User: The target is cell division protein ZapA from Seleniivibrio: MPVYEHKVNINGLQYPLVTDRDKEFVDRVTEMLQNRMNEIKSKINVLDTQKLAVMAALTISAQYLDLKEAAEAADAILDDLLRKSDK

The starting nanobody, numbered sequentially like the target, is: QVQLQESGGGLVQAGGSLRLSCAVSGSLSNLYLVGWYRQAPGKQREFVASINIGGSTYYRDSVKGRFTISRDNAKNTVYLQMNSLKPEDTAVYYCNAMSGPIVIKNSPDLYWGQGTQVTVSS

Predicted structure:
């Protein structure tokens, strides 16, 4: 895909993004980030956008590591099952 | 920290072939998208071809079927094989890369090479 520029609003600020992905993908990524930032704001009184963004990034990073570990555990189970089926 | 160096340009007669190389300093496997653009004198720079980290390719309509983009992660190099060259393919060809699927405009995650000249004589 050729690259396109998209302007998005995240927590009240405009960002000019460049991507080869379509608008639907960009909107989903942007919405996911904004929703996490909103969730944090609903639980604690954080007005600093930089702190809010770091907290959202930490949550997403932890969720990624959890998914990665779960995928690795599933692969190990499959490898073990395949090894036993060869006997 | 990532640098792109094009090579393989030159003078070729119409109907001929050239293979351009884009050598990546650092790891090519860490780049999301690598592509080729070209700029002829007096014209705007235009997209030619791209290949993403998953190996999916995309081509400008006018080069589709004649040009092939490929990547070799072991050599940290992206290639553009150009066959059935036409005089209208004459341009400076630039390698371009993005380090992620979404980057901010004018950020350091968007890279350009210095360009290599391709000249196709009739």
């Amino acid at each position: 895909m050729p690259v396109y520029e998209h302007k998005v609003n995240i927590n009240g600020l405009q960002y000019p993004l460049v991507t080869d992905r379509d608008k639907e993908f960009v909107d989903r990524v942007t919405e996911m980030l904004q929703n996490r930032m909103n969730e944090i704001k609903s639980k604690i009184n954080v007005l600093d956008t930089q702190k809010l963004a770091v907290m959202a990034a930490l949550t997403i990073s932890a969720q990624y590591l959890d998914l990665k570990e779960a995928a690795e555990a599933a692969d190990a189970i499959l490898d073990d099952l395949l090894r036993k089926s060869d006997k | 920290q990532v640098q792109l160096q094009e090579s393989g340009g030159g003078l070729v007669q119409a109907g001929g072939s050239l293979r351009l190389s884009c050598a990546v300093s650092g790891s090519l496997s860490n780049l999301y998208l690598v592509g080729w653009y070209r700029q002829a004198p007096g014209k705007q720079r235009e997209f030619v071809a791209s290949i993403n980290i998953g190996g999916s390719t995309y081509y400008r309509d006018s080069v589709k079927g004649r040009f092939t983009i490929s990547r070799d992660n072991a050599k940290n190099t992206v290639y553009l094989q150009m066959n059935s060259l036409k005089p209208e393919d004459t341009a400076v060809y630039y390698c371009n890369a993005m380090s992620g699927p979404i980057v901010i405009k004018n950020s350091p995650d968007l890279y350009w090479g210095q360009g290599t000249q391709v000249t196709v004589s009739s």

Advisor: All structures and effects on binding described here are computed predictions, not laboratory measurements.

User: The first trial makes P101→S + I102→F in the binder's CDR3. P101's backbone hydrogen-bonds to target T19, and I102 rests against target L17, F25 and V29. Is affinity enhanced over the starting design?

Advisor: No, predicted affinity is diminished, and no reliable pose emerges. Losing proline's rigidity or enlarging residue 102 may unsettle the loop.

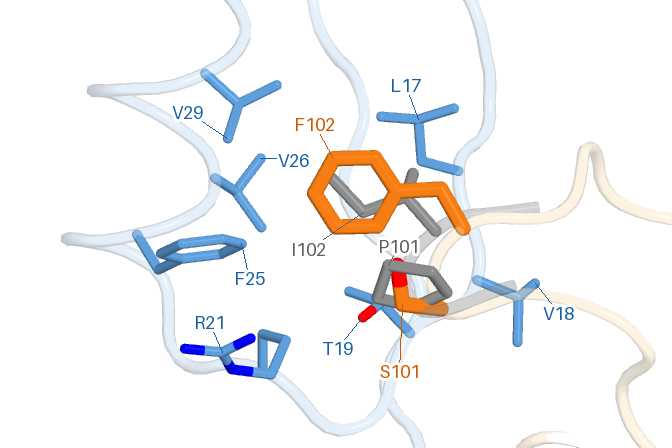
P101→S + I102→F near target L17, T19, F25 and V29, with old side chains gray, new ones orange and target residues blue. In every panel, a dashed line is a polar contact in that particular model; the text follows the consensus of the predictions, so the two can differ.

User: Y58 in CDR2 touches target M1 and P2, and M98 in CDR3 touches target V3 and V18. What consequence does Y58→D + M98→L have?

Advisor: Essentially none is predicted, so the starting design stays. D58 touches M1 and hydrogen-bonds to its backbone, while L98 meets V3 and T19. The new contacts may simply offset those lost.

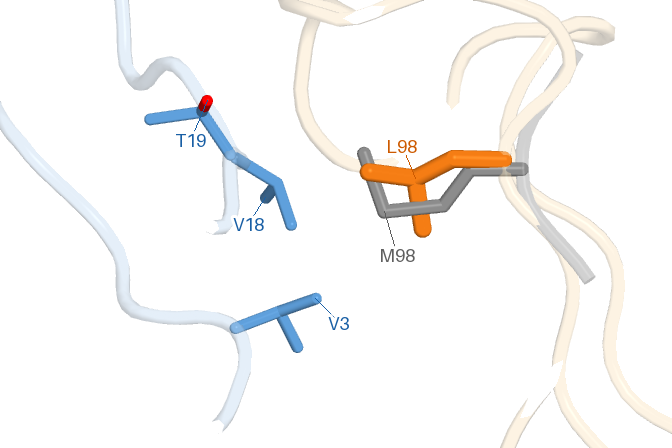
M98→L beside target V3, V18 and T19.

User: Y32 in CDR1 leans on and hydrogen-bonds to target D20, and I102 sits against the hydrophobic L17, F25 and V29. Does Y32→I + I102→L favour binding?

Advisor: The prediction disfavours it and gives no dependable pose. Isoleucine cannot make tyrosine's side-chain hydrogen bond, and leucine's different branching may fit less well.

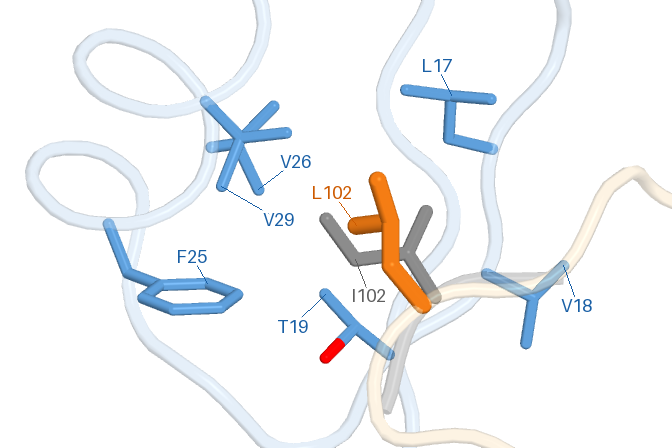
I102→L near target L17, F25 and V29.

User: Binder I53 in CDR2 and L110 in CDR3 make no lasting contact, while M98 touches target V3 and V18. Does I53→S + M98→L + L110→F enhance affinity?

Advisor: Yes, predicted affinity is enhanced, and this becomes the running best. F110 covers V3 and V18, L98 meets V3 and T19, and binder framework residue F47 gains target M1. S53 stays clear. An aromatic ring over two valines plausibly helps, though its effect is not isolated.

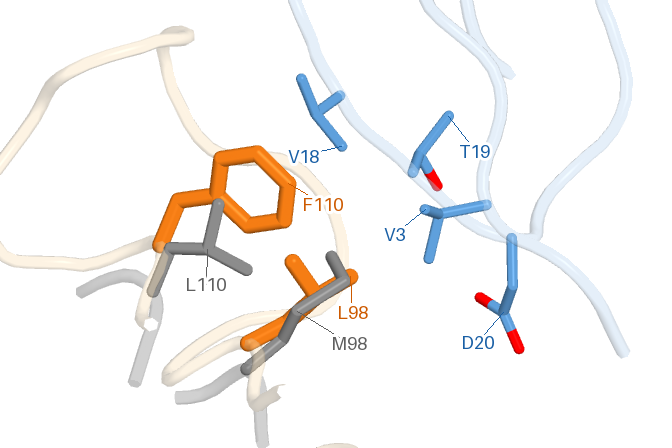
M98→L + L110→F beside target V3, V18 and T19.

User: What follows from Y32→L + Y58→F + I102→P? The old residues touch target D20, the M1–P2 end and the hydrophobic patch around F25, respectively.

Advisor: Predicted binding becomes much weaker, with no trustworthy pose. Leucine lacks the hydroxyl for D20, and a second consecutive proline may distort CDR3.

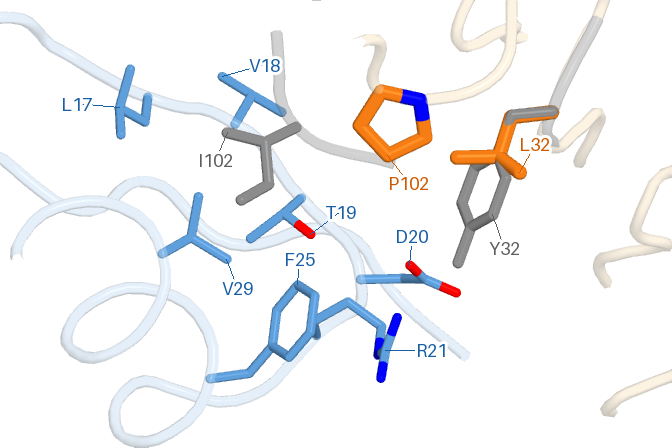
Y32→L + I102→P overlaid on the earlier pose, near target L17, D20, F25 and V29.

User: Binder V103 touches target V18 and pairs with its backbone, and F110 covers V3 and V18. Does V103→L + F110→R favour binding?

Advisor: It is strongly disfavoured in the prediction, which settles on no pose. Arginine brings charge to a nonpolar surface, and leucine may suit strand pairing less than valine.

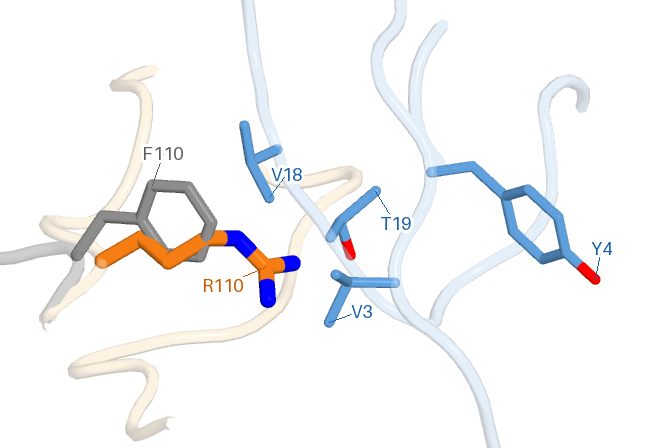
F110→R overlaid on the earlier pose, near target V3 and V18.

User: Binder S50 grazes target M1, L98 touches V3 and T19, and P101's backbone bonds to T19. Does S50→Y + L98→D + P101→R improve on the running best?

Advisor: No, predicted affinity is greatly diminished, and the binder cannot be placed with confidence. Burying aspartate beside V3 is probably costly, though either larger replacement could also interfere.

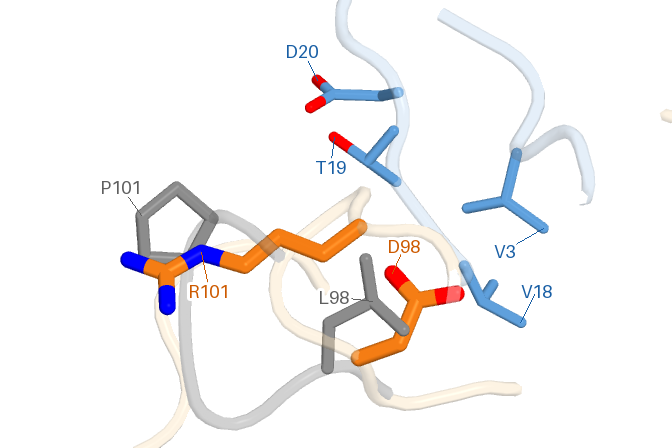
L98→D + P101→R overlaid on the earlier pose, near target V3, V18 and T19.

User: Binder K105 forms a salt bridge with target E5, touches P16 and V18, and pairs with P16's backbone. F110 covers V3 and V18. What does K105→F + F110→I do?

Advisor: Modelled binding becomes weaker. F105 keeps the packing and backbone bond but not the salt bridge, and I110 reaches only V18. Binder L98 trades T19 for V18, F47 loses M1, and framework Y37 loses a hydrogen bond to V3's backbone. Lost charge pairing and reduced coverage may both matter.

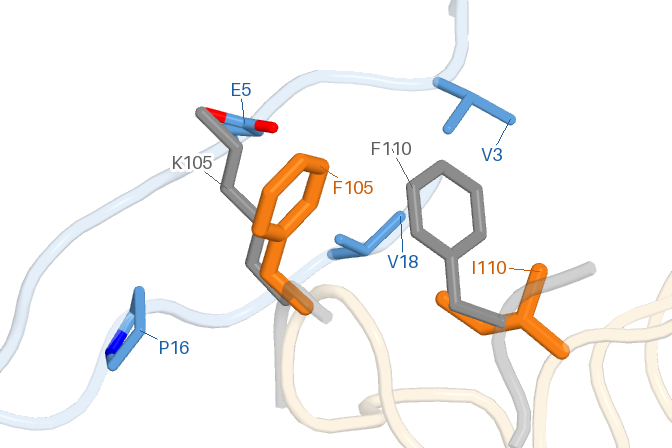
K105→F + F110→I beside target V3, E5, P16 and V18.

User: Does S50→R + L98→F + V103→D favour binding? S50 brushes target M1, L98 meets V3 and T19, and V103 pairs with V18.

Advisor: The prediction heavily disfavours it, leaving the pose uncertain. Aspartate is a poor strand former and may disrupt the V18 pairing, while arginine may crowd the target's N-terminus.

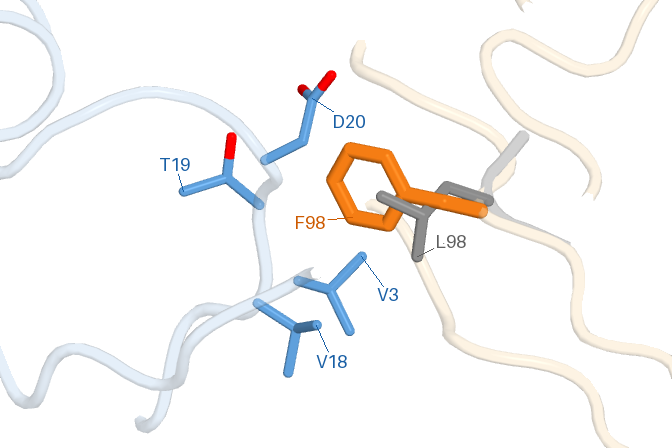
L98→F overlaid on the earlier pose, near target V3, V18 and T19.

User: Binder Y32 and L33 touch target D20, K105 bridges to E5, and F110 covers V3 and V18. Does Y32→D + L33→I + K105→T + F110→V enhance affinity?

Advisor: No, computed affinity falls sharply, with no credible pose. D32 could repel D20, threonine cannot form the salt bridge, and valine offers less surface than phenylalanine.

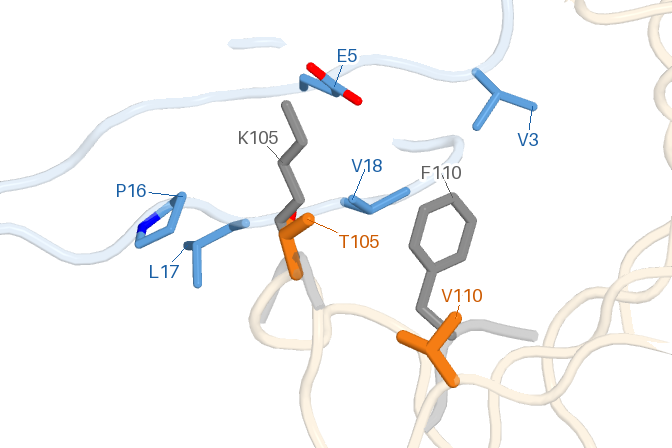
K105→T + F110→V near target V3, E5, P16 and V18.

User: What is the consequence of I102→P + K105→R, where I102 occupies the target's hydrophobic patch and K105 pairs with E5?

Advisor: Predicted binding becomes far weaker, without a reliable pose. Arginine preserves the charge, so proline is the likelier cause, perhaps by bending the loop beside its backbone pairing.

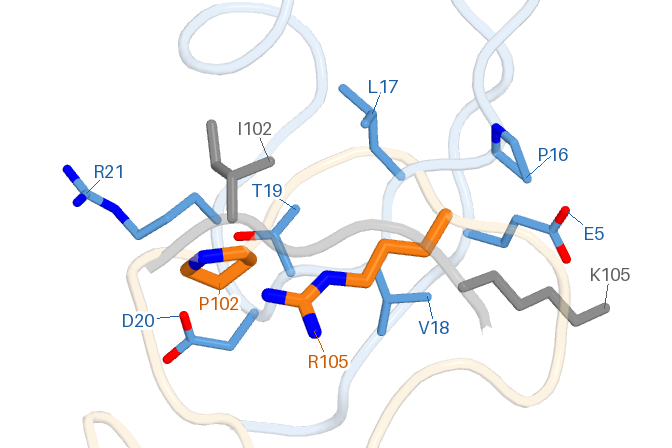
I102→P + K105→R overlaid on the earlier pose, near target E5, P16, L17 and V18.

User: Binder N30 in CDR1, N52 and G54 in CDR2, and N106 in CDR3 have no stable target contacts. Does N30→S + N52→R + G54→D + N106→D favour binding?

Advisor: The prediction favours it, and all four enter the running best. R52 forms a salt bridge with target D20, despite lying near the like-charged R21, and binder L98 gains V18. The other three stay out of contact, making the bridge a plausible but unproven explanation.

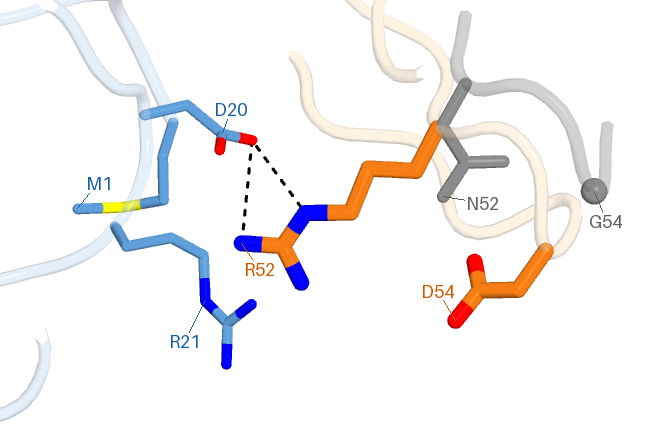
N52→R + G54→D near target D20 and R21.

User: Y32 hydrogen-bonds to target D20, S50 grazes M1, and I102 now touches L17, F25, V26 and V29. Does Y32→R + S50→V + I102→F enhance affinity?

Advisor: No, predicted affinity is diminished. R32 bridges to D20 but lies near target R21, V50 meets P2, and F102 touches T19, F25 and V29. Binder L33 gains V3, while Y37 loses its hydrogen bond and V103 its packing on V18. The ring seems to fit differently, giving up L17 and V26.

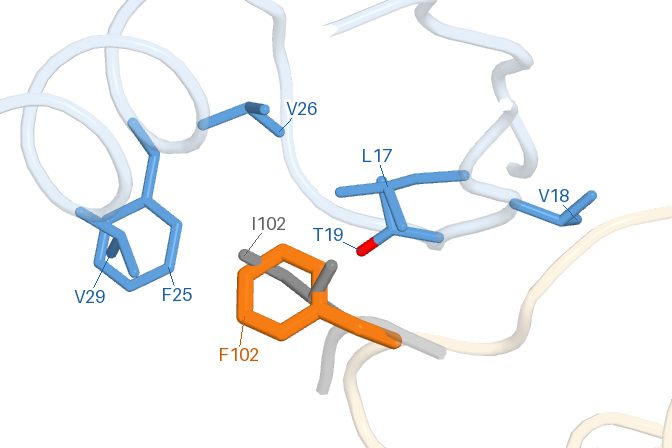
I102→F among target L17, T19, F25, V26 and V29.

User: Binder L98 touches target V3, V18 and T19, and I104 in CDR3 touches P16. How does L98→Y + I104→L affect binding?

Advisor: Predicted binding is about unchanged, and the running best stays. Y98 keeps V3 and V18, and L104 shifts to target Y15. Binder Y37's hydrogen bond, I102's contact with V26 and F110's with V18 disappear. Position 98 apparently has room for a ring.

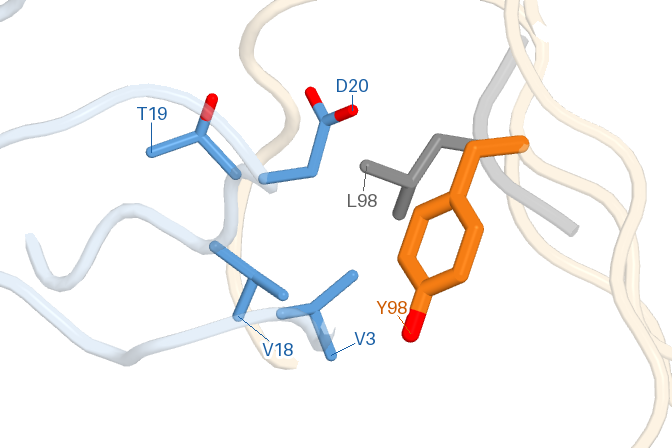
L98→Y beside target V3, V18 and T19.

User: S50 brushes target M1, Y58 rests on it, and L98 touches V3, V18 and T19. Does S50→I + Y58→W + L98→P favour binding?

Advisor: It is strongly disfavoured in the model. W58 covers M1 and P2, I50 skims D20, and binder I102 gains T19. However, P98 has no lasting contact, and Y37 and F47 lose their hold on V3 and M1, respectively. Proline may both remove packing and distort the base of CDR3.

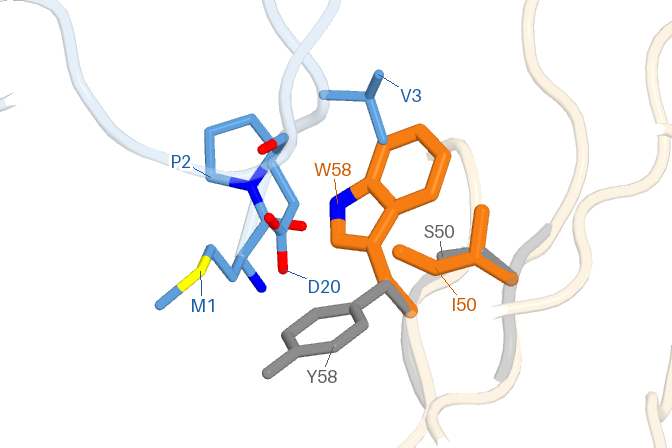
S50→I + Y58→W near target M1, P2 and D20, with the old binder overlaid on the new pose.

User: P108 and D109 in the binder's CDR3 make no persistent contact. Does P108→G + D109→E enhance affinity over the running best?

Advisor: Yes, predicted affinity is enhanced, and both are carried forward. Neither new residue engages the target, but binder I104 gains target Y15. The loop may settle more freely, although the contacts do not fully explain the gain.

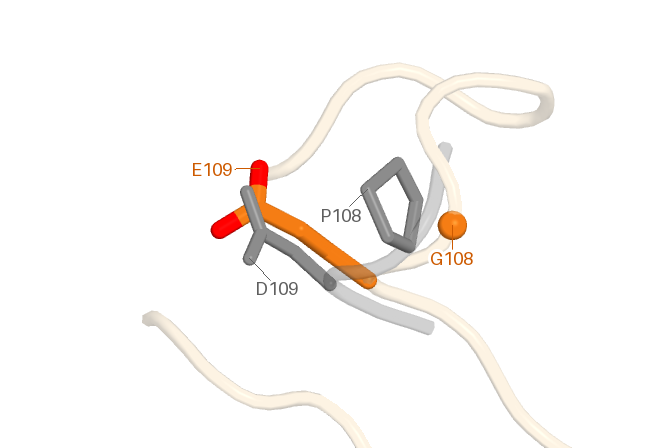
P108→G + D109→E, with no target residue close enough to draw.

User: What consequence does L98→F + P101→S + I102→N have? L98 meets target V3, V18 and T19, P101 bonds to T19, and I102 fills the hydrophobic patch.

Advisor: Predicted binding becomes much weaker, and no dependable pose appears. Since tyrosine is tolerated at 98, suspicion falls on polar asparagine in that patch or the loss of proline.

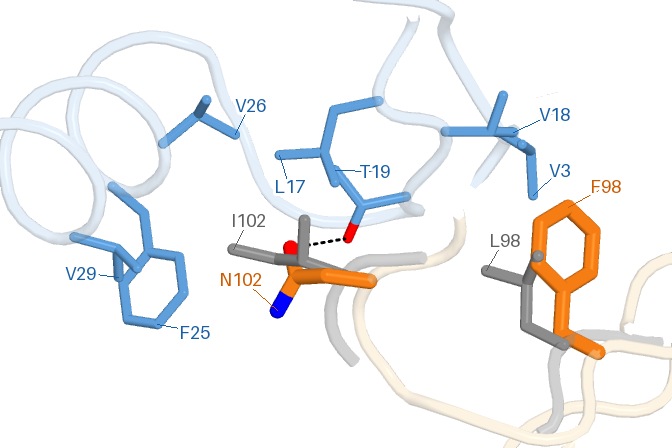
L98→F + I102→N near target V3, L17, V18, F25 and V29.

User: Y32 and L33 touch target D20, while K105 bridges to E5 and touches P16 and V18. Does Y32→F + L33→I + K105→G favour binding?

Advisor: The prediction disfavours it. F32 loses D20, I33 keeps it, G105 retains only the backbone bond to P16, and binder I102 gains T19. The missing hydroxyl and lysine side chain probably both contribute.

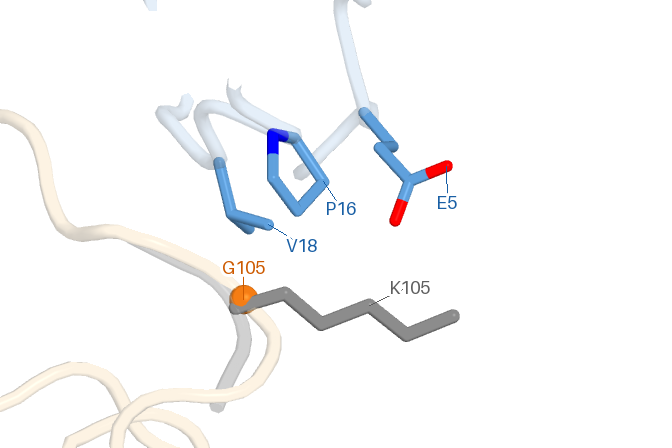
K105→G beside target E5, P16 and V18.

User: Which design is best overall?

Advisor: The one carrying N30→S + N52→R + I53→S + G54→D + M98→L + N106→D + P108→G + D109→E + L110→F. Its predicted binding is far better than the start's, with moderate confidence in the interface.

Its sequence is: QVQLQESGGGLVQAGGSLRLSCAVSGSLSSLYLVGWYRQAPGKQREFVASIRSDGSTYYRDSVKGRFTISRDNAKNTVYLQMNSLKPEDTAVYYCNALSGPIVIKDSGEFYWGQGTQVTVSS

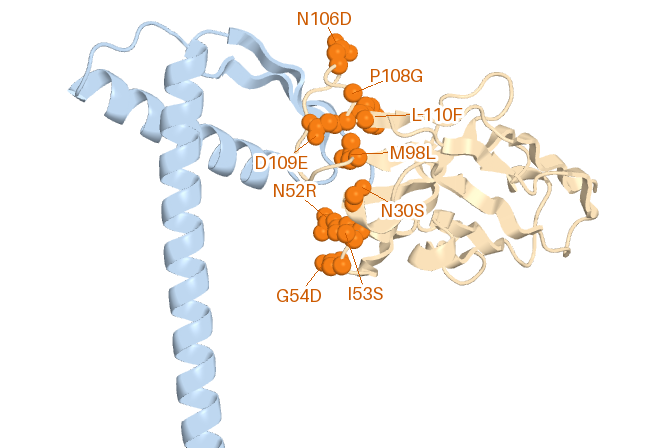
The final complex, with the target pale blue, the binder pale orange and side chains changed from the start as orange spheres.

User: What does this target want from a binder?

Advisor: The predictions favour a CDR3 that runs along the target's strand, with backbone bonds from P101 to T19, V103 to V18 and K105 to P16. They favour isoleucine at 102 against target L17, F25, V26 and V29, and leucine or tyrosine at 98 with phenylalanine at 110 over V3 and V18. Lysine at 105 complements target E5, while tyrosine at 32 and arginine at 52 suit D20. Binder Y37, F47, Y58 and a small S50 hold the target's N-terminal end.

Designs fare worse in the predictions with proline at 98 or 102, charge at 98, 103 or 110, bulk at 50, or loss of Y32, P101, I102 or K105. Every trial combines replacements, so these single-position preferences remain inferences.